Engineer: An arginine on a helix, with nonpolar and acidic neighbors, marks this site on a glutaredoxin family protein from Bacilli. The target sequence is: MKVLFYTKDHCSLCDDAMAFLYMLERDFHFDIEERDIYTNDTWLAEYQLRIPVVEVNGEQLDCEGMSYEALADLLKRAAHE

The starting binder is an antibody Fv, numbered sequentially along each chain: VH: QVQLVQSGAEVKKPGASVKVSCKGSGYSNTLLLIHWVRQAPGQRLEWIGEIFLLNLEAKYNQKFKGRVTLTVDISASTAYMELSSLRSEDTAVYYCARQDLKTPDIVLDIWGQGTLVTVSS VL: DVVMTQSPLSLPVTPGEPASISCRSSQSLRSFRGEYLLNWYLQKPGQSPQLLIYGISNRFSGVPDRFSGSGSGTDFTLKISRVEAEDVGVYYCMQRLHVPYTFGQGTKVEIK

Folding the sequences together gives this model.
Amino acid sequence: MKVLFYTKDHCSLCDDAMAFLYMLERDFHFDIEERDIYTNDTWLAEYQLRIPVVEVNGEQLDCEGMSYEALADLLKRAAHE
Amino acid sequence: QVQLVQSGAEVKKPGASVKVSCKGSGYSNTLLLIHWVRQAPGQRLEWIGEIFLLNLEAKYNQKFKGRVTLTVDISASTAYMELSSLRSEDTAVYYCARQDLKTPDIVLDIWGQGTLVTVSS
Amino acid sequence: DVVMTQSPLSLPVTPGEPASISCRSSQSLRSFRGEYLLNWYLQKPGQSPQLLIYGISNRFSGVPDRFSGSGSGTDFTLKISRVEAEDVGVYYCMQRLHVPYTFGQGTKVEIK
């Protein structure tokens, strides 16, 4: 499965989300595409107030809902599709 | 100044259980894992399992098939490994070691001093 | 389980000469970030293991630059450019991508 990760430099919440993904790689098989929002004006406009954002199969989890459990649940749902 | 201090050596008979402690600091950091690794005399290092402090969930090496239990008392800053139904081949030095997920590539960077467990009849 | 195979298992060296230790994994160790999750540890006589190299080539804090790591895929190498007396001990590679984490057999480096 492919995981899209919208992020930026100097973002402690983004670093936490990456740590969660690092841990979850041991339970799920996925490839990640990091998207630095400052390299794309569309991403910056959409995500600058929401990062970190993880997207799988069109479903998104953003900073307001980000937790290890929520991210694990997202990946679990995606693995059943 | 982070260090892991383990409980002292133990001598056990076959069929008994042993509980090794690993006292440290920073256990309030929930992005922390405590790993357990053993080394039988003259043998390679062998990973036993880990416990994730965020949710207190453990993962185990299947080789130990239900004989090992990992726990943490966060208020006491102490991790525990209990190994049951001891056999002579469980004679080894048992280590705890840590992983801080904030530096995800740096794994098992701090080790306890080791606890010798001897299983003899 | 991922099998880690080291070669040689015993490596007597003359001080000042180079040493090379091979480690091979039964599976790719490539993470989602494109990094290879292969570490090297040194266990000196009577001591706990200590981290030397992480992510195949990154020296841990305080590790001398005579130690270097390389590799890709399933084949990895630790090199010591000039062996010193303090370098004696058993060297282990470890993979940390797949549970359970697994170590190589160890390579005993000793002064001949």

Analyst: Every structure and binding effect here is predicted by computation, and none is measured. Each step is compared with the parent, the best design so far.

Engineer: The first step pairs light-chain S31Y and R96V. What happens?

Analyst: Neither original residue has a steady target contact. The pair is predicted to be harmful. The variant has no reliable pose, so contacts cannot explain why.

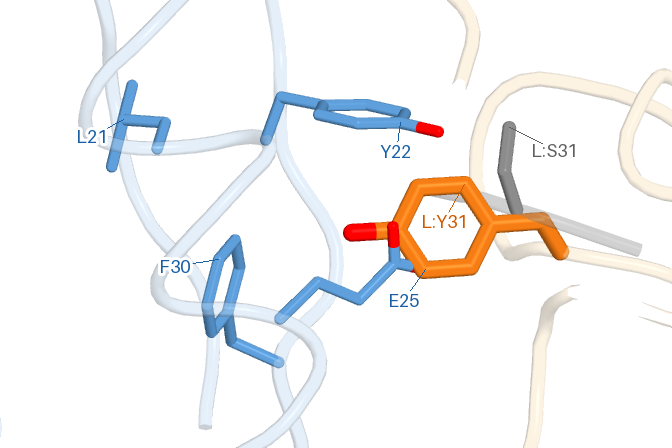
Light-chain S31Y is laid onto the parent's pose, with the old side chain gray, the new one orange and target L21, Y22, E25 and F30 blue. Only one of the repeated predictions is pictured each time, with dashes for its possible hydrogen bonds; the text goes by what most predictions agree on, which may be fewer bonds.

Engineer: What about heavy-chain L101D with light-chain R96W?

Analyst: Heavy-chain L101 rests against target M23, while light-chain R96 has no regular partner. The variant scores below the parent and cannot be placed with confidence. A charge beside methionine may be costly, but either swap could be responsible.

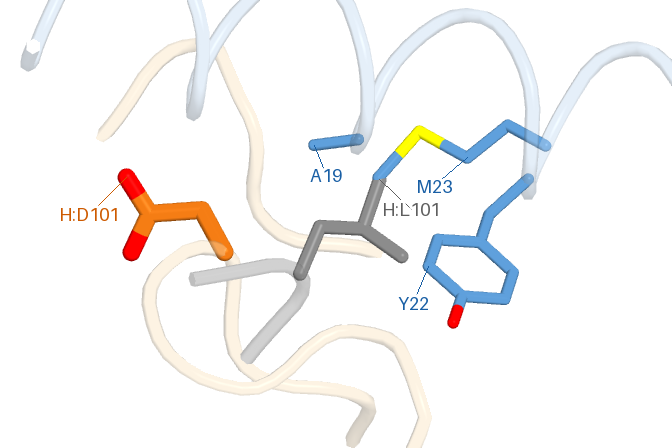
Heavy-chain L101D is shown with target A19, Y22 and M23.

Engineer: And heavy-chain E50Y with L54V?

Analyst: E50 forms a salt bridge with target R26, and L54 lies against target Y68. Together the swaps are predicted to destabilize the complex. The pose is uncertain, though losing the charge pair and shortening the leucine are both plausible costs.

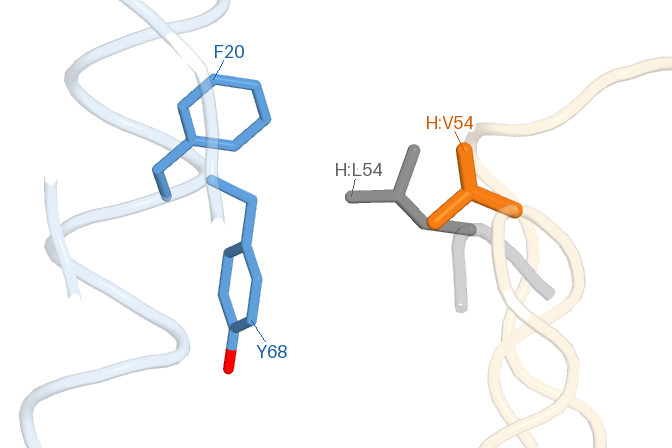
Heavy-chain L54V is overlaid on the parent's pose beside target F20 and Y68.

Engineer: How does heavy-chain F52L fare alone?

Analyst: F52 touches target M23 and Y68. The variant is a poorer predicted binder, with no dependable pose. Leucine is also hydrophobic, so the ring's size or flat shape probably matters.

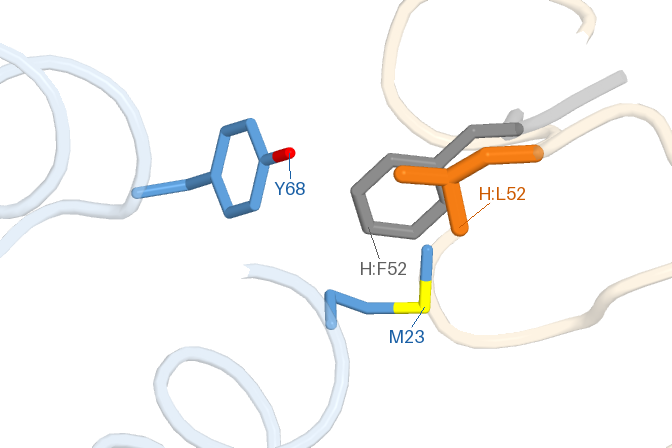
Heavy-chain F52L appears with target M23 and Y68.

Engineer: What does light-chain L97R do?

Analyst: L97 makes no lasting target contact. The swap is predicted to be beneficial, and this variant becomes the parent. R97 lies along target E25, forming a salt bridge with its side chain and a hydrogen bond to its backbone. Light-chain Y101 also settles against target R26. The gain likely comes from giving an acidic residue a long, positive partner.

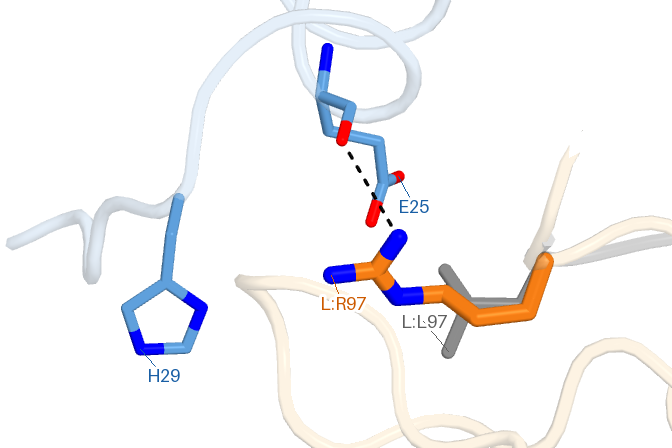
Light-chain L97R is shown with target E25 and H29.

Engineer: What about heavy-chain S28T with light-chain Y101L?

Analyst: Heavy-chain S28 has no steady partner, while light-chain Y101 leans on target R26 and hydrogen-bonds to it. The pair is predicted to be neutral, so the parent stays. The threonine remains unengaged and the leucine only grazes R26, suggesting that the tyrosine's hydrogen bond is dispensable.

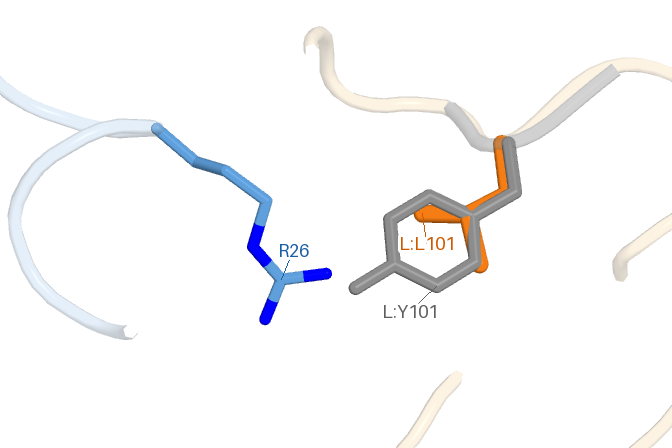
Light-chain Y101L appears beside target R26.

Engineer: And heavy-chain L31I with L101G?

Analyst: L31 contacts target F20, and L101 contacts target M23. This step is predicted to be strongly deleterious, and no trustworthy pose emerges. Glycine removes a hydrophobic side chain and may loosen the loop, though isoleucine's different branching could also contribute.

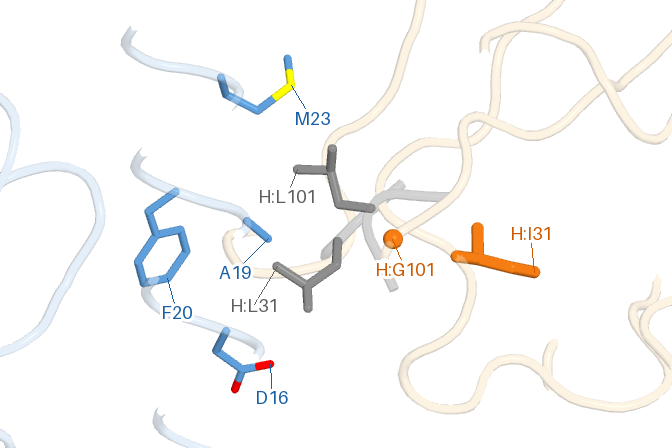
Heavy-chain L101G and L31I are shown with target D16, A19, F20 and M23.

Engineer: What happens with light-chain Y101K?

Analyst: The parent's tyrosine still packs against and hydrogen-bonds to target R26. The swap is predicted to be harmful. Lysine finds no steady contact, and light-chain R97 loses its bond to the target E25 backbone, although heavy-chain L31 gains contact with target D16. Since leucine appears tolerated here, positive charge near R26 is the likely problem.

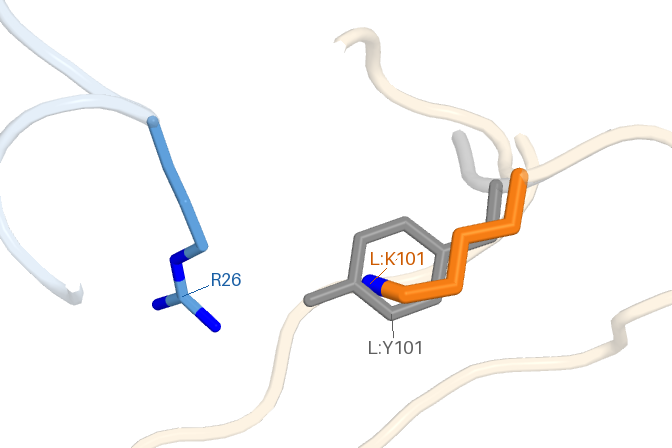
Light-chain Y101K is drawn with target R26.

Engineer: How about heavy-chain D105G with light-chain Y101F?

Analyst: Heavy-chain D105 only brushes target Y22, and the tyrosine has the same R26 contacts. The pair is predicted to be helpful, and both swaps carry forward. The glycine has no steady contact and the phenylalanine skims target R26, but heavy-chain E50 now packs against that arginine and heavy-chain Q99 hydrogen-bonds to it. Light-chain F32 gains a backbone hydrogen bond with target I32. These gains may outweigh losses elsewhere, including heavy-chain L101's contact with target M23, but neither swap can be credited alone.

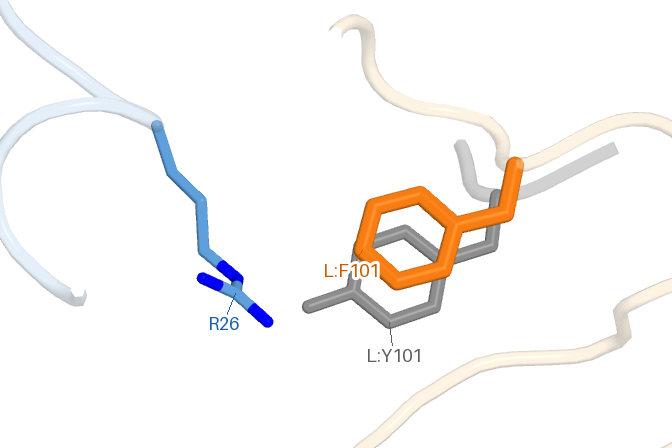
Light-chain Y101F is shown beside target R26.

Engineer: What about light-chain R30H with S31Y?

Analyst: Both original residues only just reach target E25. The variant scores far below the parent. H30 holds no contact, while Y31 meets target Y22 and E25 and hydrogen-bonds to the latter. Neighboring light-chain F32 loses its contacts with target L21 and E25, so the tyrosine may be crowding a more valuable residue.

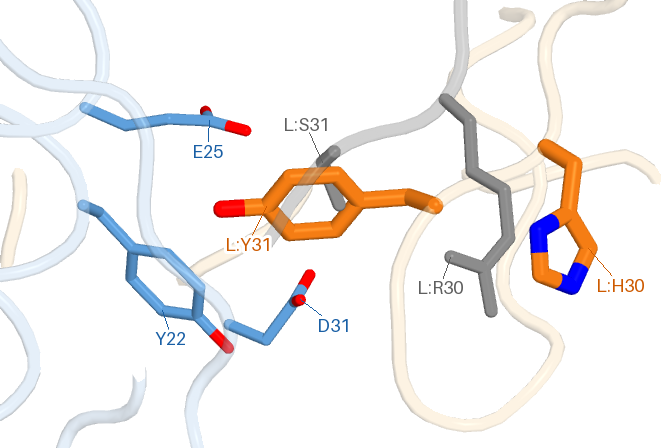
Light-chain S31Y and R30H appear with target Y22, E25 and D31.

Engineer: And heavy-chain N55K with P104L?

Analyst: N55 lightly touches target Y68 and E69, and P104 sits against target Y22. The swaps are predicted to destabilize the complex greatly. K55 meets Y68 and L104 reaches target M18, A19 and Y22, but the pose shifts, and heavy-chain E50 and K59 stop packing against target R26. The larger side chains, or the loss of proline's rigidity, may disturb the wider fit.

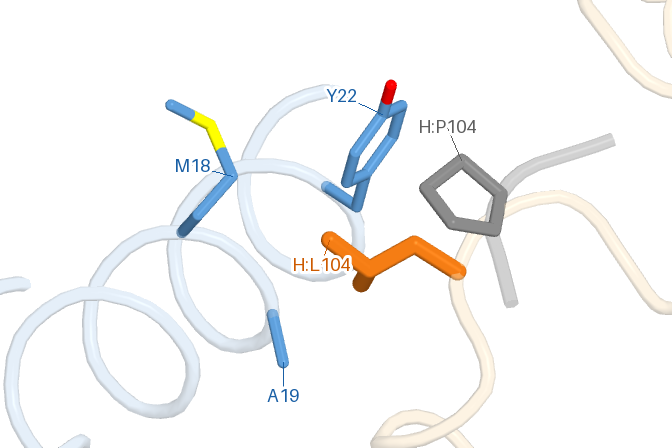
Heavy-chain P104L is drawn with target M18, A19 and Y22.

Engineer: What comes of heavy-chain G105L with light-chain R96S?

Analyst: Neither old residue touches the target consistently. The variant is a better predicted binder and becomes the parent. The new residues have no steady contacts either. Heavy-chain L101 regains target M23, while light-chain F32 loses its backbone bond with target I32. An effect on loop shape is possible, but the contacts do not settle the cause.

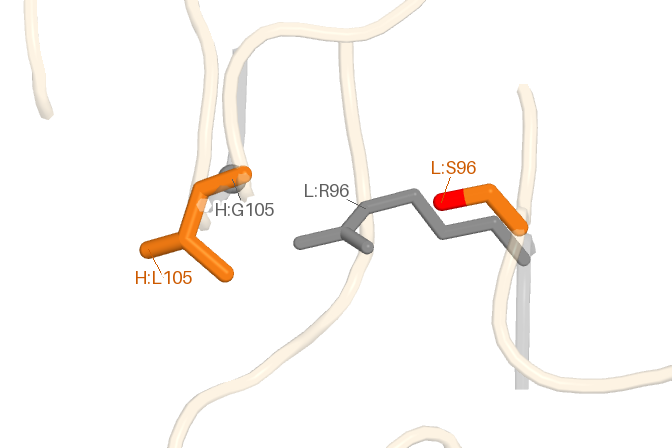
Heavy-chain G105L and light-chain R96S are shown with no target residue close enough to draw.

Engineer: How does heavy-chain L33E fare?

Analyst: L33 rests on target M23. The swap is predicted to be very harmful, even though E33 forms a salt bridge with target R26. That charge pair apparently cannot make up for removing the methionine's hydrophobic partner.

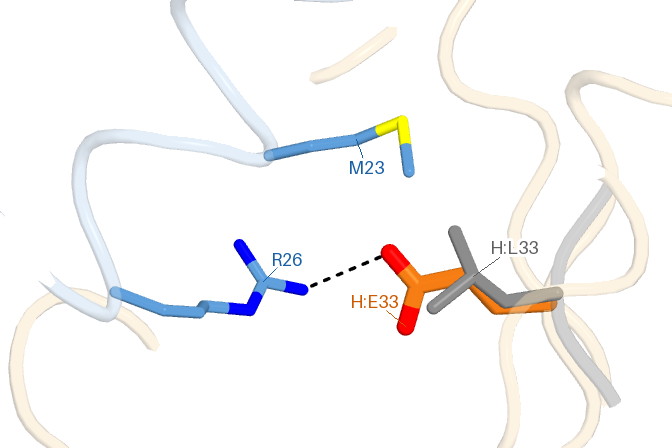
Heavy-chain L33E appears with target M23 and R26.

Engineer: And heavy-chain E50R?

Analyst: E50 packs against target R26 and forms a salt bridge with it. The variant is a much poorer predicted binder, with no reliable placement. Reversing the charge probably turns attraction into repulsion.

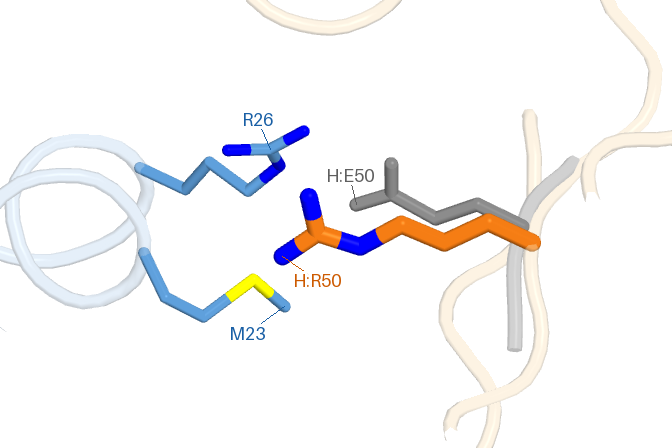
Heavy-chain E50R is laid onto the parent's pose beside target M23 and R26.

Engineer: What about heavy-chain N55S with light-chain F32H?

Analyst: Heavy-chain N55 grazes target Y68 and E69. Light-chain F32 nestles among target M18, L21, Y22, E25, F30 and I32, with a backbone hydrogen bond to E25. The pair is predicted to be deleterious. Serine brushes only Y68, while histidine adds hydrogen bonds to E25 and the I32 backbone but loses M18. This largely nonpolar pocket may prefer phenylalanine, though the swaps are not separated.

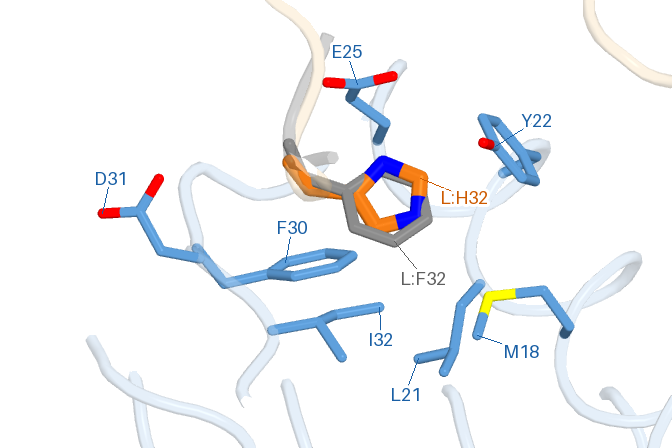
Light-chain F32H is shown with target M18, L21, Y22, E25, F30, D31 and I32.

Engineer: What happens with heavy-chain F52Y and Q99Y?

Analyst: F52 contacts target M23 and Y68, and Q99 hydrogen-bonds to target R26. The variant scores below the parent. Y52 keeps both contacts, whereas Y99 scarcely reaches R26. The lost hydrogen bond is a plausible cause, but the added hydroxyl on Y52 could also cost something.

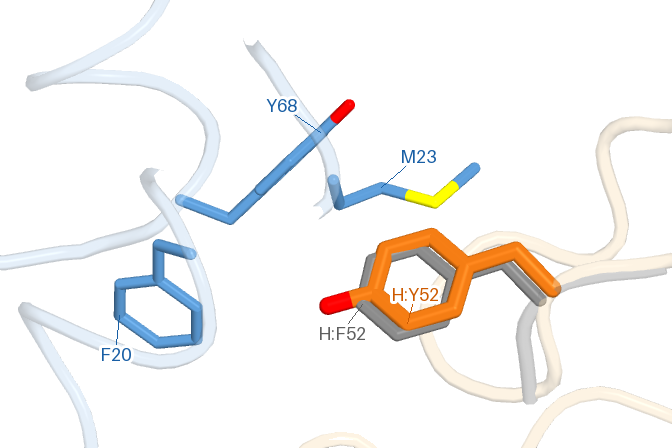
Heavy-chain F52Y is drawn with target F20, M23 and Y68.

Engineer: How about heavy-chain K102L?

Analyst: K102 lies against target D15 and forms a salt bridge with target D16. The swap is predicted to be harmless but no improvement, so it is not kept. Leucine retains the D15 contact without the bridge, which suggests that this charge pair adds little.

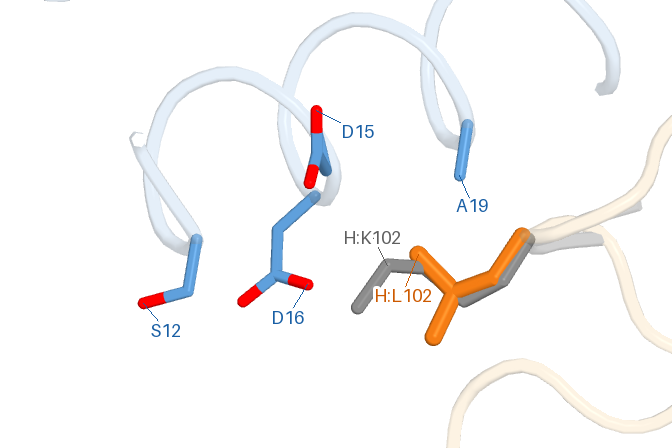
Heavy-chain K102L appears with target S12, D15, D16 and A19.

Engineer: And heavy-chain L54I with light-chain F101P?

Analyst: Heavy-chain L54 contacts target Y68, and light-chain F101 skims target R26. The pair is predicted to destabilize the complex. Isoleucine keeps Y68 and adds target F20, while proline has no steady contact. R26 loses its packing with heavy-chain E50 and K59 and its hydrogen bond with heavy-chain Q99, perhaps because proline reshapes the adjoining loop.

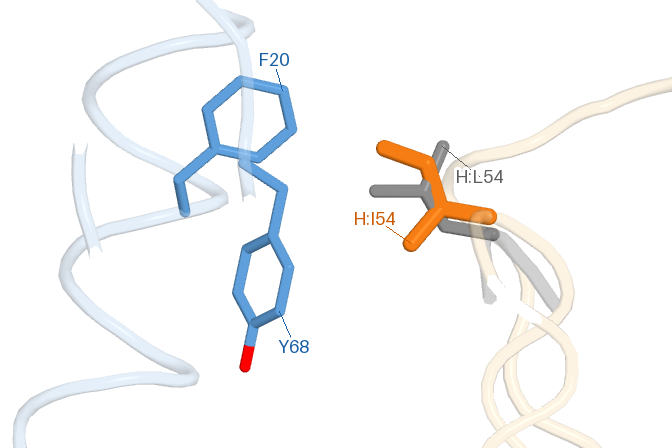
Heavy-chain L54I is shown with target F20 and Y68.

Engineer: Which design comes out on top?

Analyst: The one with heavy-chain D105L and light-chain R96S, L97R and Y101F relative to the start. It is a far better predicted binder than the starting design, with a confidently modelled interface: VH: QVQLVQSGAEVKKPGASVKVSCKGSGYSNTLLLIHWVRQAPGQRLEWIGEIFLLNLEAKYNQKFKGRVTLTVDISASTAYMELSSLRSEDTAVYYCARQDLKTPLIVLDIWGQGTLVTVSS VL: DVVMTQSPLSLPVTPGEPASISCRSSQSLRSFRGEYLLNWYLQKPGQSPQLLIYGISNRFSGVPDRFSGSGSGTDFTLKISRVEAEDVGVYYCMQSRHVPFTFGQGTKVEIK

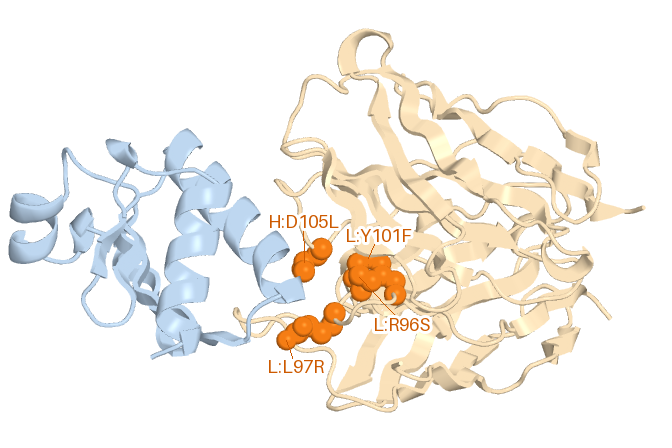
The final complex shows the target in pale blue and the binder in pale orange, with side chains that differ from the start as orange spheres.

Engineer: So what does this target want from a binder?

Analyst: The predictions favor surrounding target R26 with an acid at heavy-chain 50 and a hydrogen-bonding glutamine at heavy-chain 99, with an uncharged residue such as phenylalanine at light-chain 101. They favor hydrophobic cover from heavy-chain L31, L33, F52, L54 and L101 over the patch formed by target A19, F20, M23 and Y68. Light-chain F32 fills the pocket beside target Y22, and light-chain R97 pairs with target E25.

They disfavor positive charge beside target R26, acids in place of the leucines on target M23, and added contacts that come at the expense of the packing around R26 or light-chain F32.